# Shaping a nanobody interface against the toxin Doc

The target is Doc from Actinomycetes, a member of a toxin family known from bacterial toxin–antitoxin systems.

Target sequence: MIYLTTEDVIRINGLQLGGSPAVRDVGLVASAVARPATVAFGVEAYPAVDHKAAALLHSIVCNHPFVDGNKRTGWVACEAFLLANGYRTSLSDDDAFDLVIRTATTCSDIEVGDIAAALHVR

The site combines a helical surface with neighbouring loops, one carrying a phenylalanine and another rich in acidic residues. The binder is a 118-residue nanobody.

Starting sequence: EVQLVESGGGLVQPGGSLTLSCAASGSTFNIEVMAWYRQAPGKKRELVAGINRQGITNYMDSVKGRFTISRDNAKNSVYLQMNSLRAEDTAVYYCAAASYGGFPKAYWGQGTLVTVSS

Predicted structure:
Amino acid sequence: MIYLTTEDVIRINGLQLGGSPAVRDVGLVASAVARPATVAFGVEAYPAVDHKAAALLHSIVCNHPFVDGNKRTGWVACEAFLLANGYRTSLSDDDAFDLVIRTATTCSDIEVGDIAAALHVR
Amino acid sequence: EVQLVESGGGLVQPGGSLTLSCAASGSTFNIEVMAWYRQAPGKKRELVAGINRQGITNYMDSVKGRFTISRDNAKNSVYLQMNSLRAEDTAVYYCAAASYGGFPKAYWGQGTLVTVSS
């Protein structure tokens, strides 16, 4: 499993903003990239690749590690993680937009498993 | 906040069985992994078993084959079926939950006493 680094996600944010990244809290970026590999009580929290991608997306979109571009950065980071591991989402651009908006507006209620299922990872 | 409440502890004879239950309440949507720990007097707390939302488990060696962890995601509950109990299983058993709702956080129950004695 290939995981994104803190620097990878910061670079992605800069690209979404047209150049310079707008980091609000680098600790939250680090937390977001670490989440997919989380082990608690001797068990992986997110063993499947779609759950790992969903956890990354949820953390960036919901914890706002950036001053700007959290939704765009979250989606592109999620896609980059999938592609780096030989996977892709089958969502259209419109469905991807709707998923990101639903995640952002229901952060305290949406589960990682719900996002993972909606990603339709192939 | 998450609150964990254990139940099912008690006195049991060697070779007997007991089922522990733990119910989570509060902001439970991000509870990813649940576990049972135990602590005997004068000993450090030790992981007994853990389970994620997909039912993947981990057990300490001394309980493999005797204890079974399970969970009900709809009820946010975790269970420990303890069979073939031994005196060395005597301990206070604690429910634990790991959640991730922005920052990693662990929650602990109050504990339930299991005594294995003749």

Numbering runs sequentially along each chain and follows no antibody scheme. At the start, binder residues V33, A35, Y37, L47, A96 and A98 surround Doc F41, while the binder's CDR2 loop lies along Doc G42 to P47.

All structures and binding effects here come from computation rather than experiment. Each step makes one change to the baseline, the best design so far, and is compared with it.

## 1. T57V

T57V in CDR2 leaves predicted affinity about the same. Threonine and the similarly sized valine both only graze Doc V43, so the hydroxyl appears to contribute little. The baseline keeps T57.

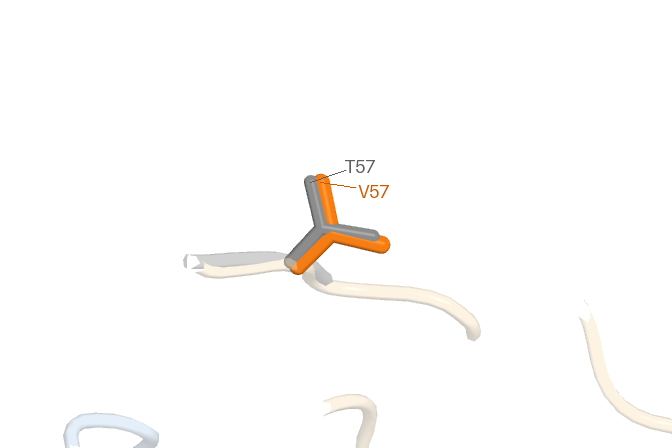
T57V, with the old side chain gray and the new one orange; target residues, blue in close-ups, are too distant to be drawn here. In every panel, a dashed line is a polar contact in that particular model; a bond that most other predictions lack is treated as absent in the text.

## 2. R53Y

With R53Y in CDR2, predicted affinity falls sharply. Arginine forms a salt bridge with Doc E111, which neutral tyrosine cannot reproduce. Losing that pairing is a plausible cause, but the variant cannot be placed reliably on the target, so its contacts are uncertain. R53 stays.

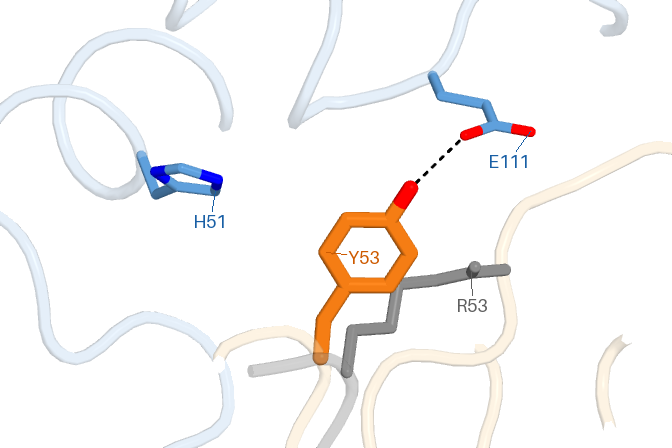
R53Y beside Doc H51 and E111.

## 3. F103Y

Predicted affinity rises with F103Y in CDR3. Phenylalanine only brushes Doc L28, whereas tyrosine rests against Doc G27 and L28 and hydrogen-bonds to Doc D25. The added hydroxyl probably anchors the ring against the helix.

Elsewhere, binder F29 gains contact with Doc C107, binder Y100 meets Doc A40, and the backbone of binder G101 hydrogen-bonds to Doc N63. F103Y joins the baseline.

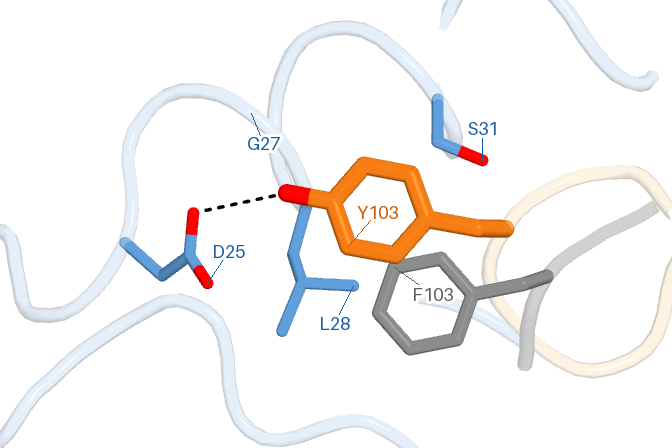
F103Y with Doc D25, G27, L28 and S31.

## 4. G102Q

G102Q in CDR3 makes little difference to predicted affinity. Glutamine keeps glycine's backbone hydrogen bond to Doc S31 and adds packing against Doc L28 and N63. Other contacts shift, with binder Y100 trading its packing on Doc R35 and A40 for Doc A45, so gains and losses may cancel. G102 remains.

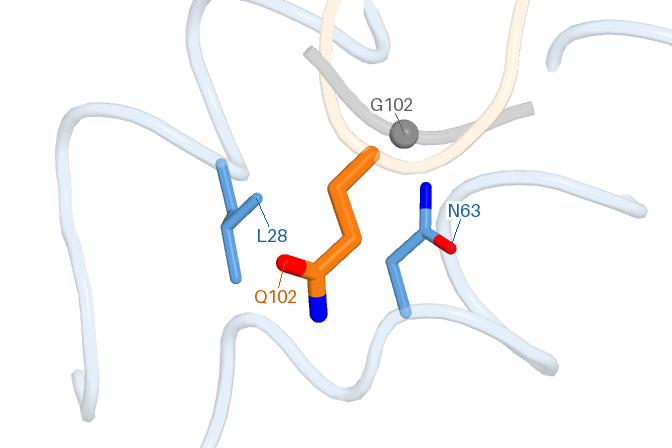
G102Q near Doc L28 and N63.

## 5. I56S

I56S in CDR2 makes predicted affinity fall. Isoleucine lies against Doc V43 and P47, but serine hardly reaches the former and loses the latter. A small polar group probably covers this nonpolar patch poorly, and I56 is retained.

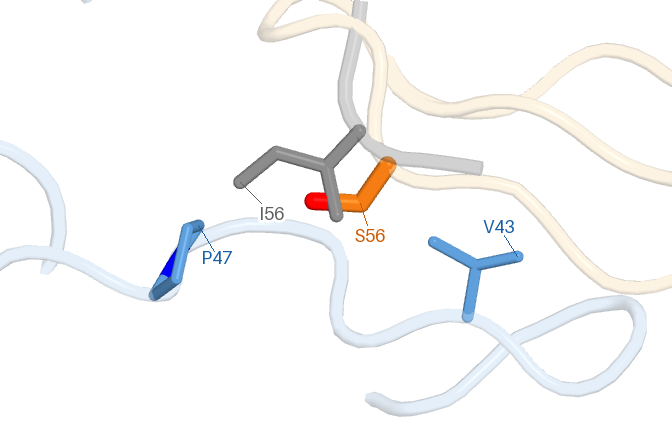
I56S alongside Doc V43 and P47.

## 6. Y103P

When CDR3 takes Y103P, predicted affinity falls. Tyrosine's hydrogen bond to Doc D25 and its packing against the helix disappear, and proline makes no lasting contact. Binder G102 also loses its backbone bond to Doc S31, suggesting that proline's constrained backbone disturbs the loop. The baseline keeps Y103.

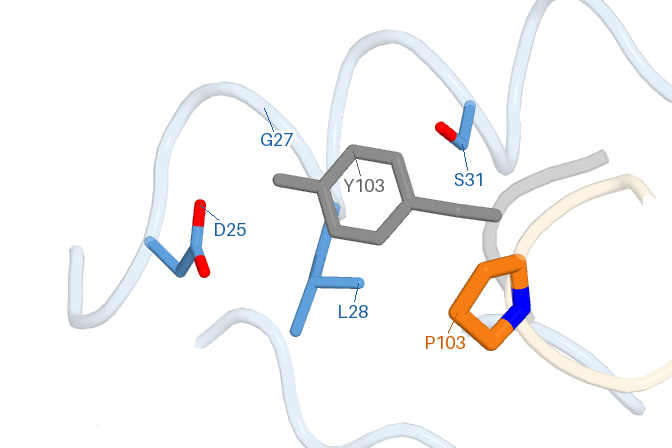
Y103P with Doc D25, G27, L28 and S31.

## 7. Y103N

Predicted affinity falls with Y103N. Although asparagine can form hydrogen bonds, it finds no steady partner on Doc, and the backbone bond from binder G101 to Doc N63 is also lost. Polarity alone seems insufficient without the ring's reach toward Doc D25 and its packing surface. The change is dropped.

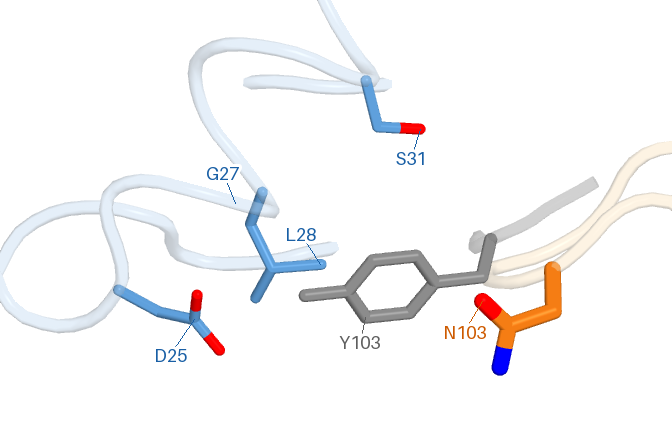
Y103N with Doc D25, G27, L28 and S31.

## 8. F29S

With F29S in CDR1, predicted affinity rises. Phenylalanine leans on Doc C107 and S108, while serine hydrogen-bonds to the backbone of Doc S108 and sits against Doc D109. A small hydroxyl-bearing residue appears to suit this polar, acidic loop better than a bulky ring. F29S is carried forward.

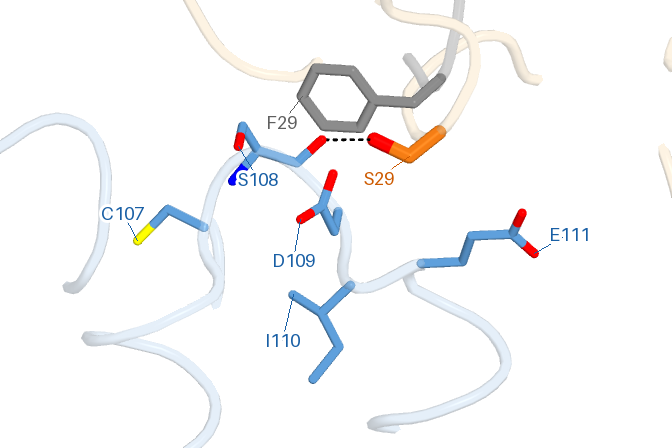
F29S beside Doc residues C107 to E111.

## 9. I56V

Predicted affinity holds roughly steady with I56V. Valine, one carbon shorter, keeps contact with Doc V43 but gives up Doc P47. Together with the serine result, this suggests that nonpolar packing against Doc V43 matters more. I56 stays.

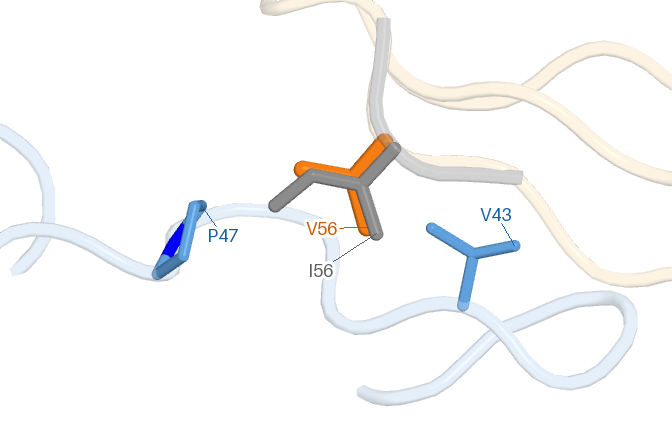
I56V next to Doc V43 and P47.

## 10. Q54V

Q54V in CDR2 has little effect on predicted affinity. In this baseline, glutamine only skims Doc A45, P47 and H51. Valine settles against Doc P47, but that contact brings no evident advantage, so Q54 remains.

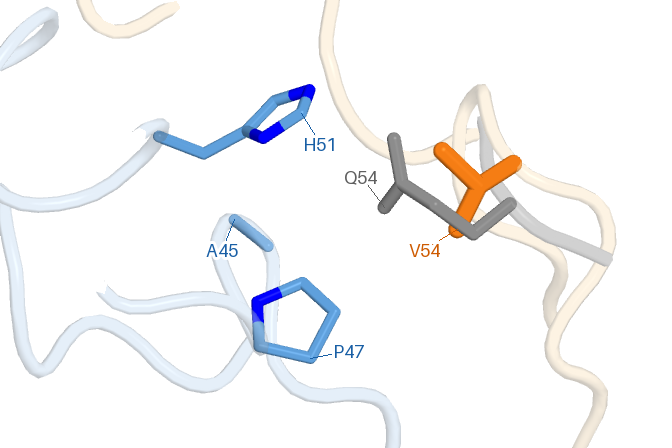
Q54V among Doc A45, P47 and H51.

## 11. Y100H

Y100H in CDR3 brings a rise in predicted affinity. Tyrosine contacts Doc R35, T38 and A40, and its backbone hydrogen-bonds to Doc R35. The smaller histidine keeps only the packing against Doc R35 and forms a hydrogen bond to Doc S31.

Binder E32 also gains a salt bridge with Doc R35, and binder Y103 a hydrogen bond to the backbone of Doc L28. The benefit may therefore come from a wider polar network. Y100H enters the baseline.

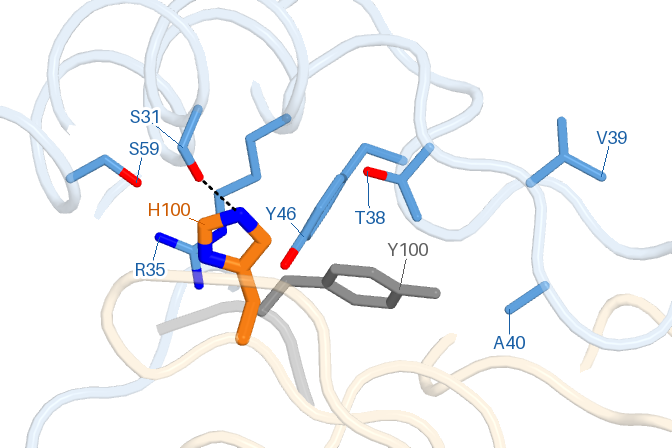
Y100H with surrounding Doc residues, including S31, R35, T38 and A40.

## 12. Y103F

Y103F restores the starting residue, and predicted affinity falls. The ring still lies against Doc G27, L28 and S31, but the hydrogen bonds to Doc D25 and the Doc L28 backbone vanish. Binder N58 also loses its bond to the Doc F41 backbone. Because the ring's packing survives, the comparison points to the hydroxyl as tyrosine's advantage. Y103 is kept.

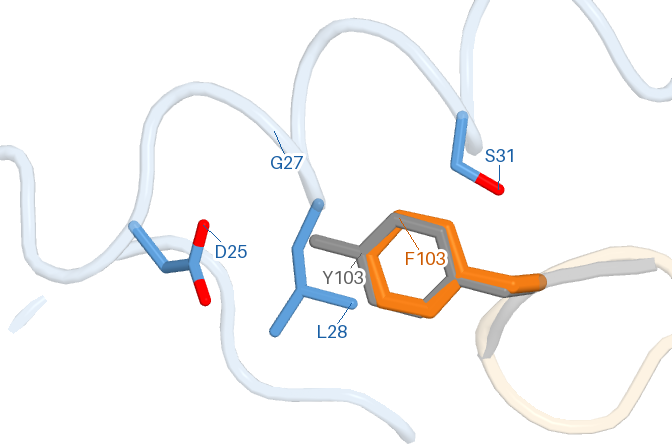
Y103F with Doc D25, G27, L28 and S31.

## 13. G102Q

G102Q, now alongside binder S29 and H100, leaves predicted affinity essentially level. Glutamine again reaches Doc L28 and N63, but binder Y103 loses its hydrogen bonds to Doc D25 and L28. The new packing seems to come at a neighbour's expense, and G102 stays.

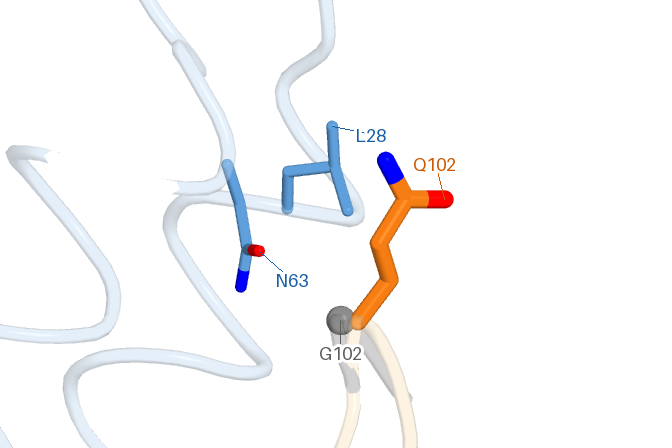
G102Q beside Doc L28 and N63.

## 14. I56V

On the current baseline, I56V scarcely moves predicted affinity. Isoleucine and valine now both rest against Doc V43 alone, so the extra carbon appears dispensable. The baseline is unchanged.

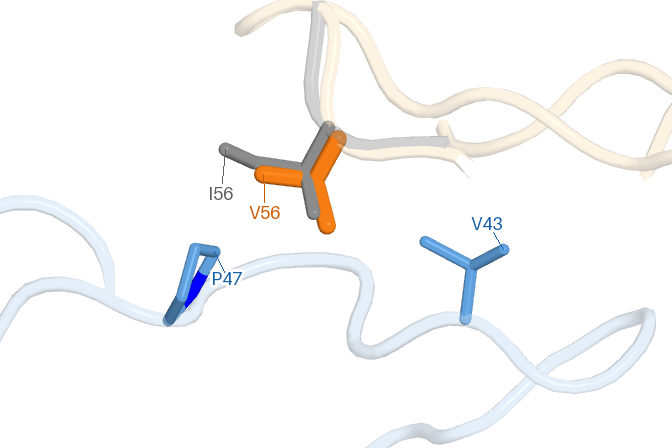
I56V with Doc V43 and P47.

## 15. N58S

Predicted affinity stays about the same with N58S in CDR2. Asparagine hydrogen-bonds to the Doc F41 backbone and contacts Doc G42, whereas serine makes only glancing contact with that loop. The bond may be worth little, perhaps because water can replace it. N58 is retained.

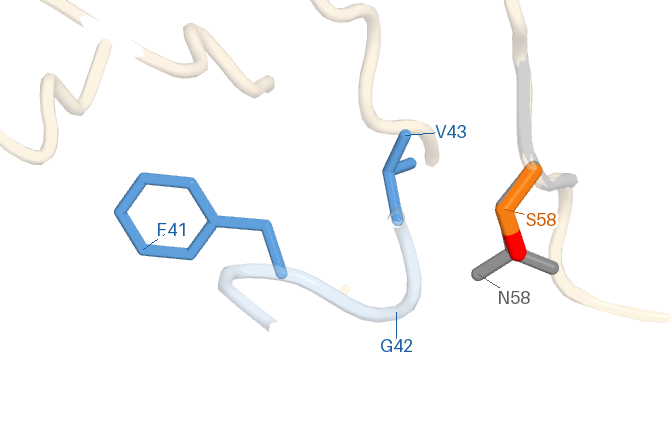
N58S near Doc F41, G42 and V43.

## 16. V33I

After V33I in CDR1, predicted affinity falls steeply. Isoleucine keeps valine's contacts with Doc A40, F41 and A45 and adds Doc V43. However, binder Y103 loses its hydrogen bond to Doc L28 and its packing against Doc S31. The extra carbon may crowd a snug pocket and shift the binder, though the contacts do not establish this. V33 remains.

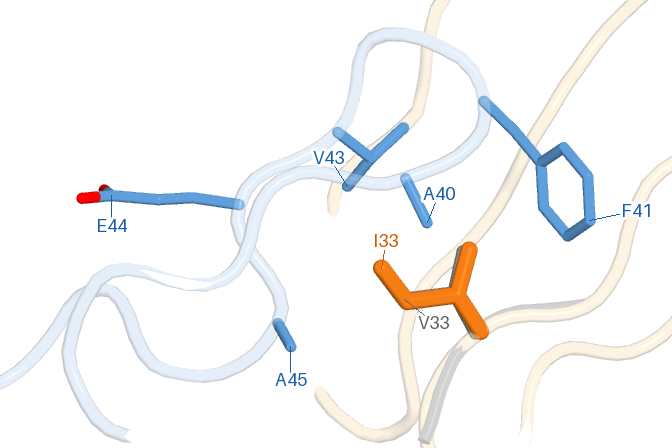
V33I among Doc A40, F41, V43, E44 and A45.

## 17. M34G

M34G in CDR1 produces a large fall in predicted affinity. Both residues have only marginal contact with Doc F41, so direct packing does not explain it. This side chain usually points into a nanobody's core, and glycine may leave the binding loops poorly supported. Consistent with that, hydrogen bonds from binder N58 to Doc F41 and from binder H100 to Doc S31 disappear. M34 stays.

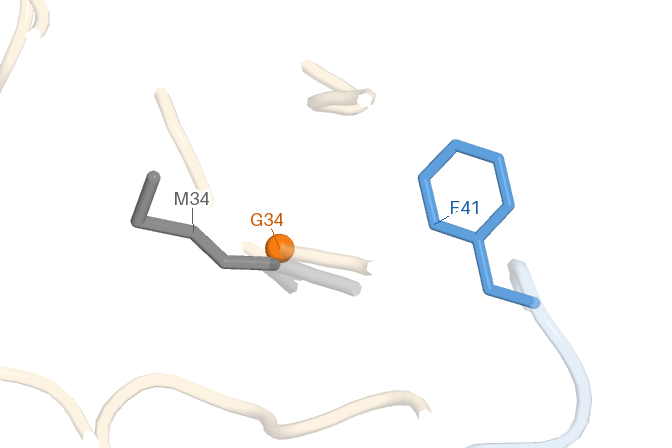
M34G shown with Doc F41.

## 18. R53I

With R53I, predicted affinity falls. Isoleucine rests against Doc Y46 but gives up the salt bridge to Doc E111, and nearby CDR2 contacts rearrange. As with tyrosine, a neutral side chain seems unable to make up for the lost charge pairing. The baseline keeps R53.

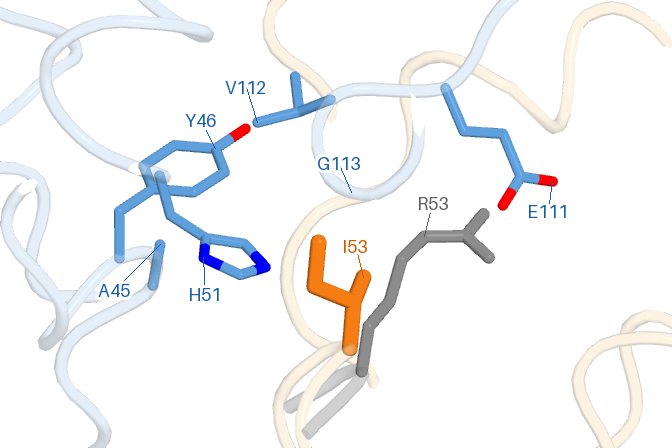
R53I with nearby Doc residues, including Y46, H51 and E111.

## What Doc wants from a binder

The best design carries F29S/Y100H/F103Y, and its predicted affinity is far above that of the start.

Final sequence: EVQLVESGGGLVQPGGSLTLSCAASGSTSNIEVMAWYRQAPGKKRELVAGINRQGITNYMDSVKGRFTISRDNAKNSVYLQMNSLRAEDTAVYYCAAASHGGYPKAYWGQGTLVTVSS

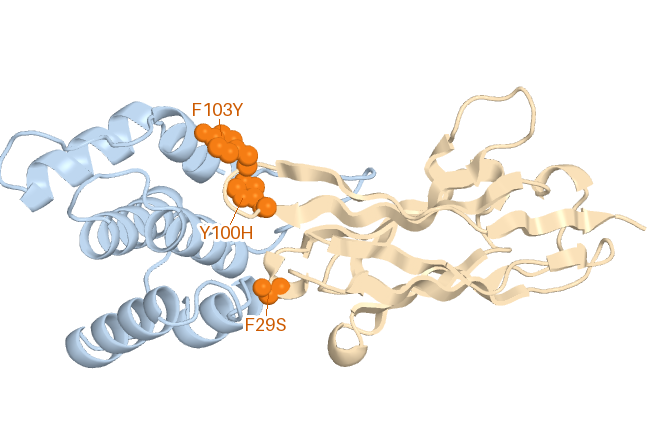
The final complex, with Doc pale blue, the binder pale orange and the side chains changed by F29S/Y100H/F103Y as orange spheres.

The predictions favor a close-fitting, largely nonpolar pocket around Doc F41, formed by binder V33, A35, Y37, L47, A96 and A98, although only V33 is varied here. Binder M34 probably supports it from within.

Around that pocket, they favor specific polar partners on the binder: serine at 29 for the Doc S108 backbone, arginine at 53 for Doc E111, histidine at 100 for Doc S31, and tyrosine at 103, with its ring on the helix and its hydroxyl reaching Doc D25. Binder position 56 prefers a nonpolar side chain, either isoleucine or valine, while 54, 57, 58 and 102 tolerate the substitutions tried.

To preserve predicted affinity, avoid extra bulk at binder position 33, glycine at 34, loss of the positive charge at 53, serine at 56, and removal of either the ring or the hydroxyl at 103.